The target is the protein-export protein SecB.

Target sequence: MADDNTNTDTTAPGPEGTAPAFGIVGQYVRDLSFENPNAPASLVPGQVNPGSNVNINVQVKKQGDDVYAVEIGLNVKTERESTVLYAVELVYGGLFRTRNIPENQLGALLMVEAPRLIFPFARQVLASTIQAGGFPPLLLEPVDFLALYRRNLAAAAEKNKTEGTADATEVKPTVN

Starting binder sequence: MHYADRVRLAELETLANLYRQGRDDLAAQVRYNRENPDAITVALLPYAEAYYAGFAREHVFLLGQIEEVRQ

The structures and the effect of every substitution are inferred by computation, not measured.

Round 1 takes the starting binder as the baseline and makes Tyr19→Ser in helix 1, where the tyrosine rests against the target's Phe121. For this variant, we'd expect binding to be far weaker than the baseline's. No reliable binding arrangement emerges, probably because serine is too small and polar to replace the contact between two aromatic rings.

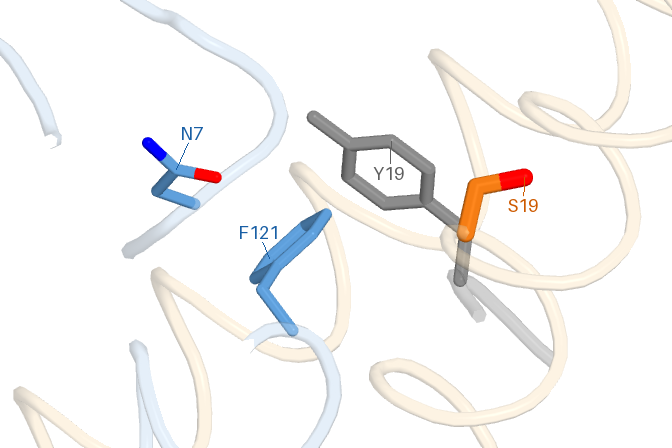
Tyr19→Ser near Asn7 and Phe121, with the old side chain in gray, the new one in orange and target residues in blue. The close-ups each come from a single predicted structure, whose polar contacts are dashed; the text goes by what most predictions agree on, which may be fewer bonds.

Round 2 tries Asp25→Gln, also in helix 1. The aspartate forms a salt bridge with the target's Arg123 and touches its Pro142. Predicted binding after the substitution is much worse than the baseline's, and the binder's placement becomes uncertain. Glutamine can form hydrogen bonds but is neutral, which suggests that the negative charge matters here.

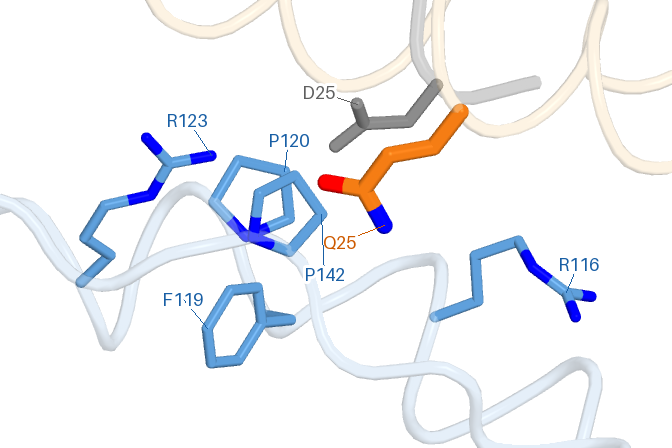
Asp25→Gln beside the target's Arg116, Arg123 and Pro142.

Round 3 makes Thr41→Asn in helix 2, where the threonine only grazes the target's Leu146 and Arg150. The variant is predicted to be strongly affinity-lowering, with no dependable bound structure. Such light contacts don't explain the loss, though asparagine may disturb the binder's local fold.

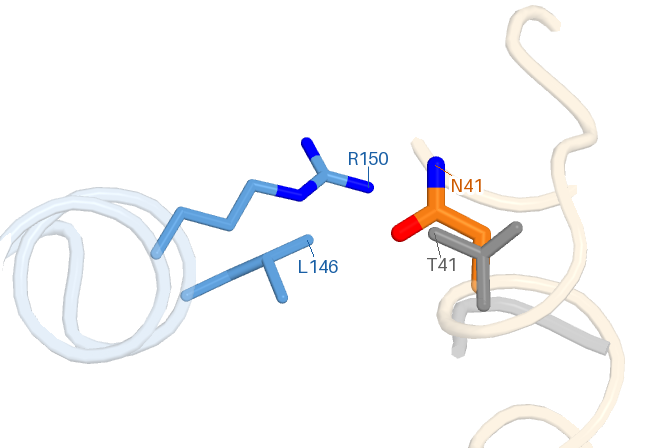
Thr41→Asn near the target's Leu146 and Arg150.

Round 4 tests Phe55→Ile in helix 2, replacing another ring that lies against the target's Phe121. In this variant, the modelled association is far weaker than in the baseline, and the binder cannot be placed with confidence. Isoleucine is still hydrophobic, so the site seems to need the ring's reach or flat shape as well.

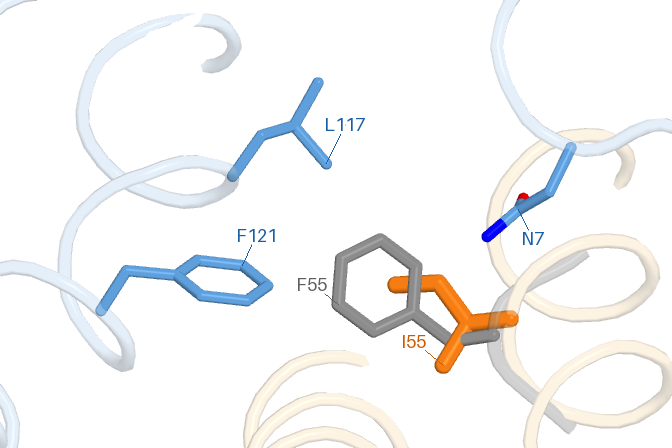
Phe55→Ile laid onto the baseline's pose, with the target's Leu117 and Phe121.

Round 5 makes Tyr47→Phe in helix 2. The tyrosine sits among the target's Thr10, Phe22, Ile101, Leu109 and Glu113. In this model, the substitution appears to leave the binder worse at binding. Phenylalanine keeps the target's Phe22, Ile101 and Leu109 and adds Pro20, but loses Thr10 and Glu113. Elsewhere, binder Tyr51 gains a hydrogen bond to the backbone of target Gly23, while binder Asp25 loses its salt bridge. The hydroxyl may help set how the whole binder sits.

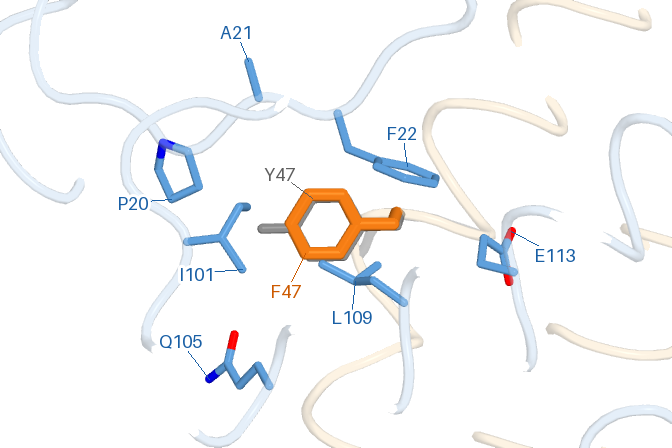
Tyr47→Phe among the target's Pro20, Phe22, Ile101, Leu109 and Glu113.

Round 6 tries Asp25→Trp, again replacing the acid that meets the target's Arg123 and Pro142. We'd expect this variant to bind far more weakly than the baseline. It yields no trustworthy complex. Tryptophan can stack against arginine or proline, but here its bulk apparently cannot make up for the missing charge.

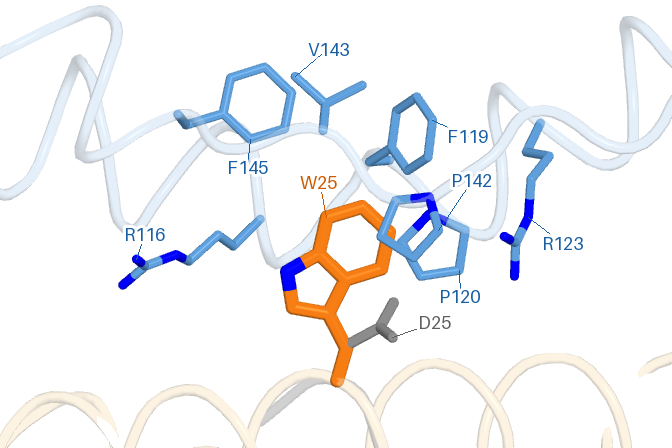
Asp25→Trp with the target's Phe119, Arg123, Pro142 and Phe145.

Round 7 makes Tyr19→Gln at the helix 1 contact with the target's Phe121. Computed binding after this change is much worse than the baseline's, with no well-defined position on the target. Glutamine is longer than serine yet also falls short, pointing to a need for the aromatic surface that both lack.

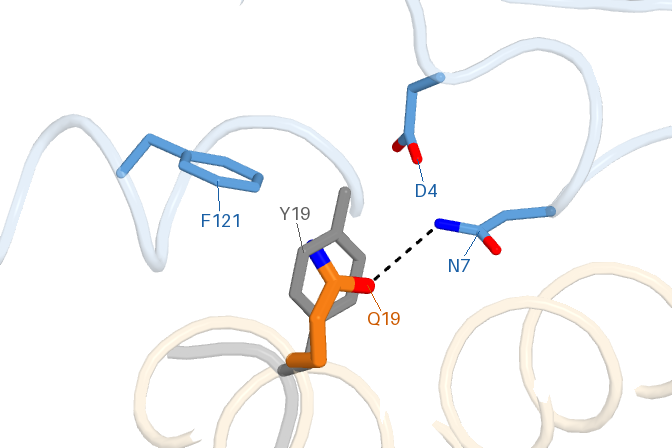
Tyr19→Gln near the target's Asp4, Asn7 and Phe121.

Round 8 tests Asp25→Glu, lengthening the side chain that pairs with the target's Arg123 and touches its Pro142. The variant is predicted to be strongly affinity-enhancing and becomes the baseline. Glutamate keeps both contacts, while binder Leu26 parts from target Leu117 and binder Tyr47 from target Ile101. The contacts alone don't explain the gain. Glutamate retains the charge that glutamine and tryptophan lack, and its extra methylene may let the salt bridge form with less strain.

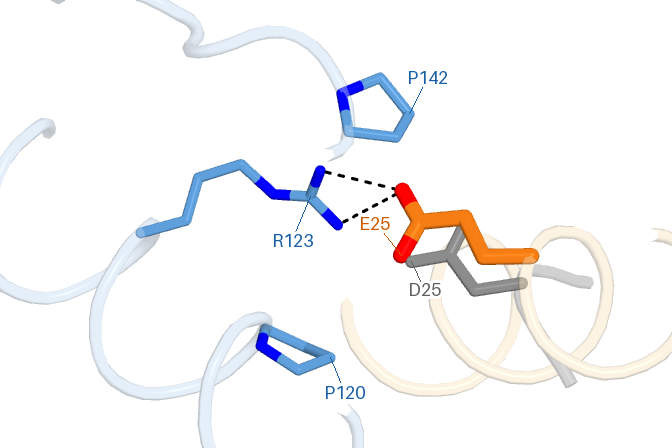
Asp25→Glu beside the target's Pro120, Arg123 and Pro142.

Round 9 makes Leu44→Ala in the binder that now carries Glu25. This helix 2 leucine nestles against the target's Ala108, Leu109, Val112 and Glu113. The variant's predicted hold on the target is far weaker than the baseline's, and its docking is uncertain. Alanine's lone methyl group probably leaves this largely hydrophobic patch unfilled.

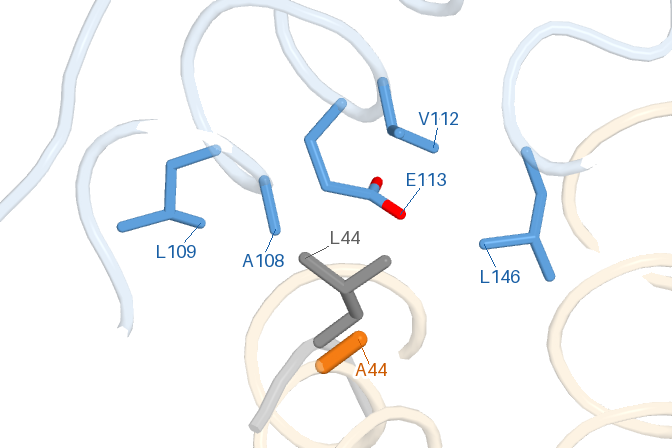
Leu44→Ala laid onto the baseline's pose, with the target's Ala108, Leu109, Val112 and Glu113.

Round 10 tries Arg57→Glu in helix 2, where the arginine touches and hydrogen-bonds to the target's Asn7. In this model, the charge reversal leaves the binder about as good at binding as before, and the baseline keeps Arg57. The glutamate makes no consistent target contact, while binder Gln29 gains a hydrogen bond to target Glu113. Either the Asn7 contact contributes little or the new bond offsets its loss.

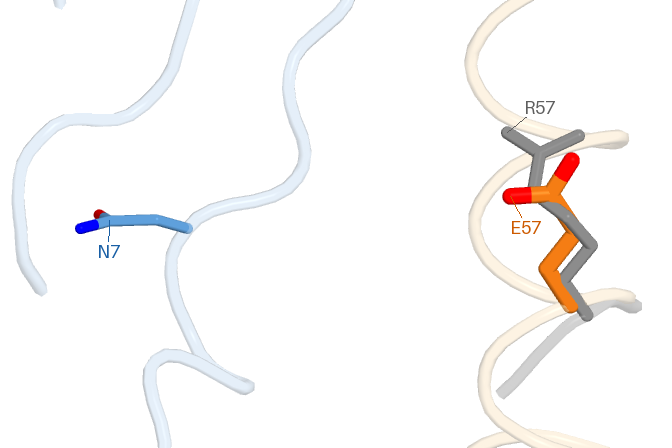
Arg57→Glu near the target's Asn7.

Round 11 makes Glu25→Phe, replacing the glutamate that bridges to the target's Arg123 and lies against its Pro142. For this variant, we'd expect much weaker binding than the baseline's. No convincing complex forms. As with glutamine and tryptophan, the likely cause is that Arg123 loses its negatively charged partner.

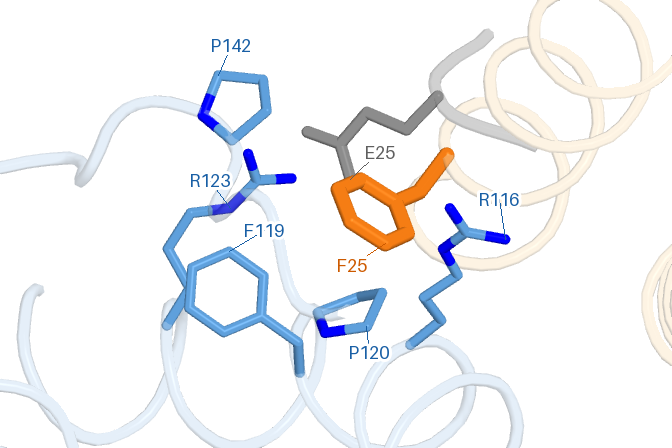
Glu25→Phe with the target's Arg116, Phe119, Arg123 and Pro142.

Round 12 tests Leu18→Lys in helix 1, where the leucine contacts the target's Pro120, Phe121 and Gln124. Binding after the substitution is predicted to be far worse than the baseline's. Lysine still reaches Phe121 and Gln124 but loses Pro120, although binder Leu26 and Tyr47 regain target Leu117 and Ile101, respectively. Holding a charge against this mostly nonpolar surface is probably costly.

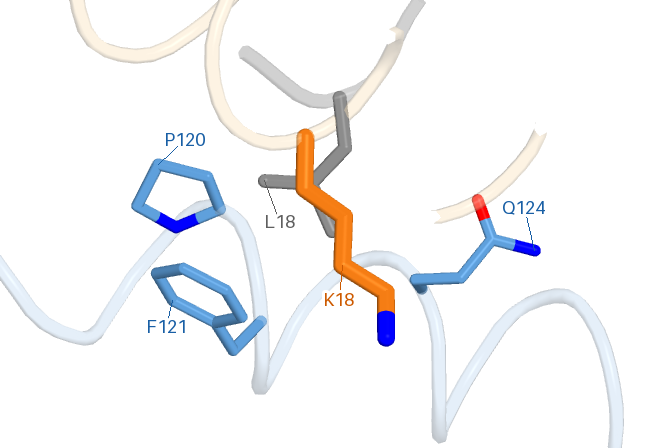
Leu18→Lys beside the target's Pro120, Phe121 and Gln124.

Round 13 repeats Tyr47→Phe, now alongside Glu25, with the tyrosine touching the target's Phe22 and Leu109. The prediction marks the variant as strongly affinity-lowering. Phenylalanine keeps both contacts and adds target Ile101, and binder Leu26 regains target Leu117, so lost packing doesn't account for the result. The hydroxyl seems to matter in both backgrounds, and a longer list of contacts need not mean a better design.

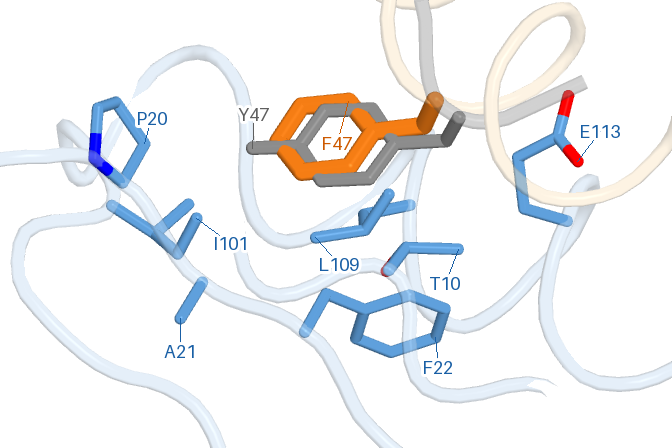
Tyr47→Phe with the target's Phe22, Ile101, Leu109 and Glu113.

Round 14 tries Tyr47→His at the same contact with the target's Phe22 and Leu109. In this variant, the computed interaction is far weaker than in the baseline, and the binder has no reliable placement. Histidine offers a smaller, more polar ring. Together with phenylalanine, it suggests that the site prefers tyrosine's combination of a broad nonpolar ring and a polar tip.

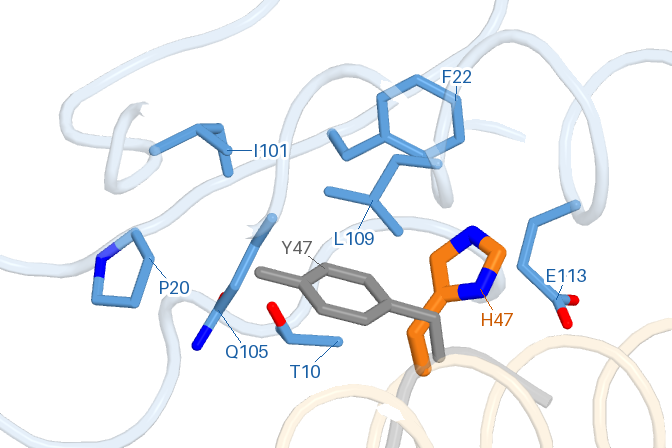
Tyr47→His laid onto the baseline's pose, with the target's Phe22, Ile101, Leu109 and Glu113.

Round 15 makes Tyr51→Gly in helix 2, removing a ring that leans on the target's Phe22, Glu113 and Leu117. In this model, the substitution appears to leave the binder better at binding, and Gly51 joins Glu25 in the baseline. Glycine only brushes Leu117, but binder Leu26, Tyr47 and Phe55 gain contacts with target Leu117, Ile101 and Pro120, respectively. Glycine usually destabilizes a helix, but removing the bulky ring may repay that cost by letting other side chains settle closer.

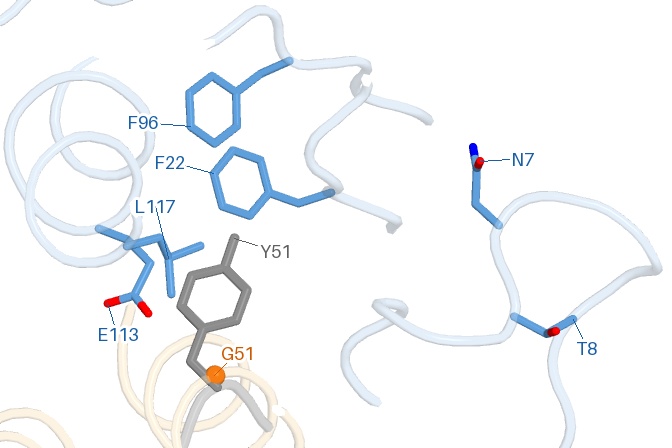
Tyr51→Gly near the target's Phe22, Glu113 and Leu117.

Round 16 tests Leu26→Glu in helix 1, where the leucine now lies against the target's Arg116 and Leu117. We'd expect binding on par with the baseline's, so Leu26 stays. Glutamate still touches Arg116 and forms a salt bridge with it, but loses Leu117 and sits near the target's negatively charged Glu113. The new attraction may be cancelled by repulsion and lost hydrophobic contact.

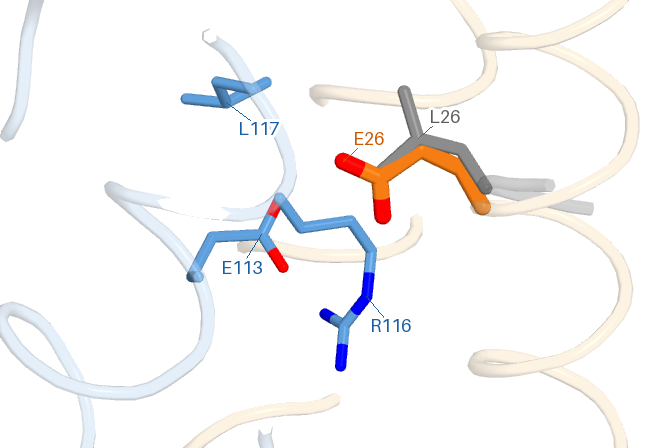
Leu26→Glu among the target's Glu113, Arg116 and Leu117.

Round 17 makes Leu18→Thr, where the leucine meets the target's Pro120, Phe121 and Gln124. Predicted binding after this change is better than the baseline's, and Thr18 is carried forward. Threonine keeps Pro120 and Phe121 and gives up Gln124, so no added contact explains the gain. A compact, uncharged side chain may fit here more comfortably than leucine or the long, charged lysine.

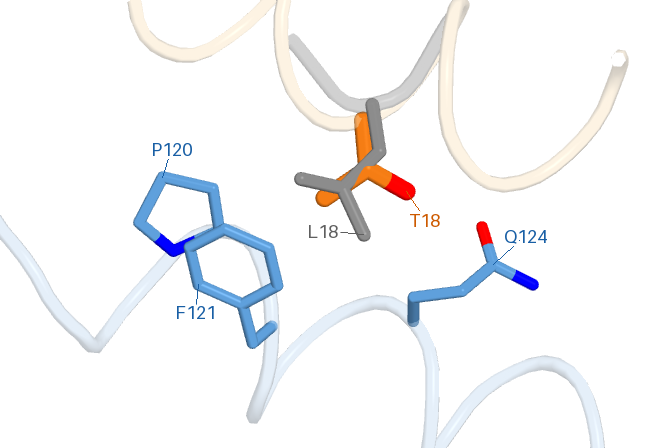
Leu18→Thr beside the target's Pro120, Phe121 and Gln124.

Round 18 tries Asp38→Tyr in the loop between the binder's helices, where the aspartate forms a salt bridge with the target's Arg150. The variant is predicted to be strongly affinity-lowering and is set aside. Its bound arrangement is uncertain, plausibly because tyrosine removes the charge pairing and adds bulk to the loop.

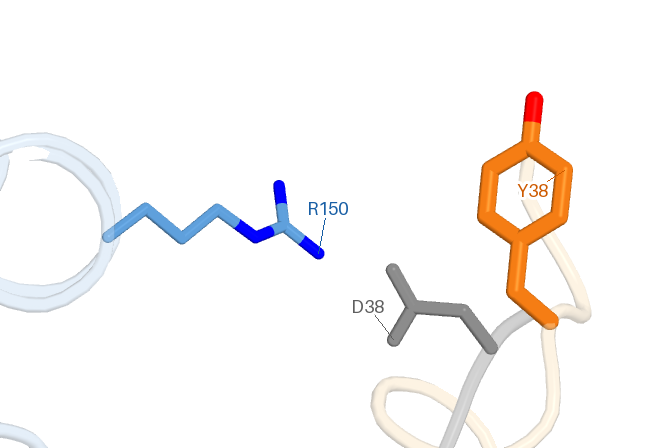
Asp38→Tyr laid onto the baseline's pose, with the target's Arg150.

The best design of the series combines Leu18→Thr, Asp25→Glu and Tyr51→Gly. It is predicted to bind far better than the starting binder, and its interface is modelled with confidence.

Final binder sequence: MHYADRVRLAELETLANTYRQGRDELAAQVRYNRENPDAITVALLPYAEAGYAGFAREHVFLLGQIEEVRQ

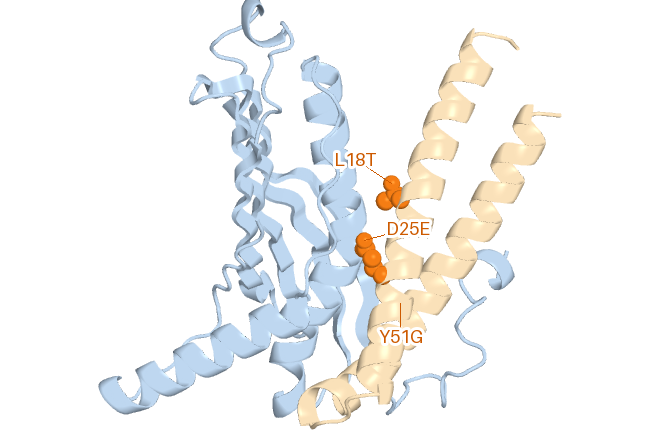
The whole final complex, with the target in pale blue, the binder in pale orange and side chains that differ from the start as orange spheres.

Against SecB, the predictions favor a binder that combines nonpolar packing with well-placed acids. Binder Tyr19 and Phe55 supply aromatic rings to the target's Phe121, and Leu44 covers the target's Ala108, Leu109 and Val112. Binder position 47, facing the target's Phe22, Ile101, Leu109 and Glu113, prefers tyrosine to phenylalanine or histidine. Position 25 calls for an acid opposite target Arg123, with glutamate well ahead of aspartate, and binder Asp38 is best left paired with target Arg150.

Smaller residues are favored at two binder positions, threonine at 18 and glycine at 51, while positions 26 and 57 accept glutamate with no clear gain or loss. The predictions argue against neutral replacements for the acids at 25 and 38, removing the rings at 19 and 55, trimming Leu44 to alanine, and placing lysine at 18 or asparagine at 41.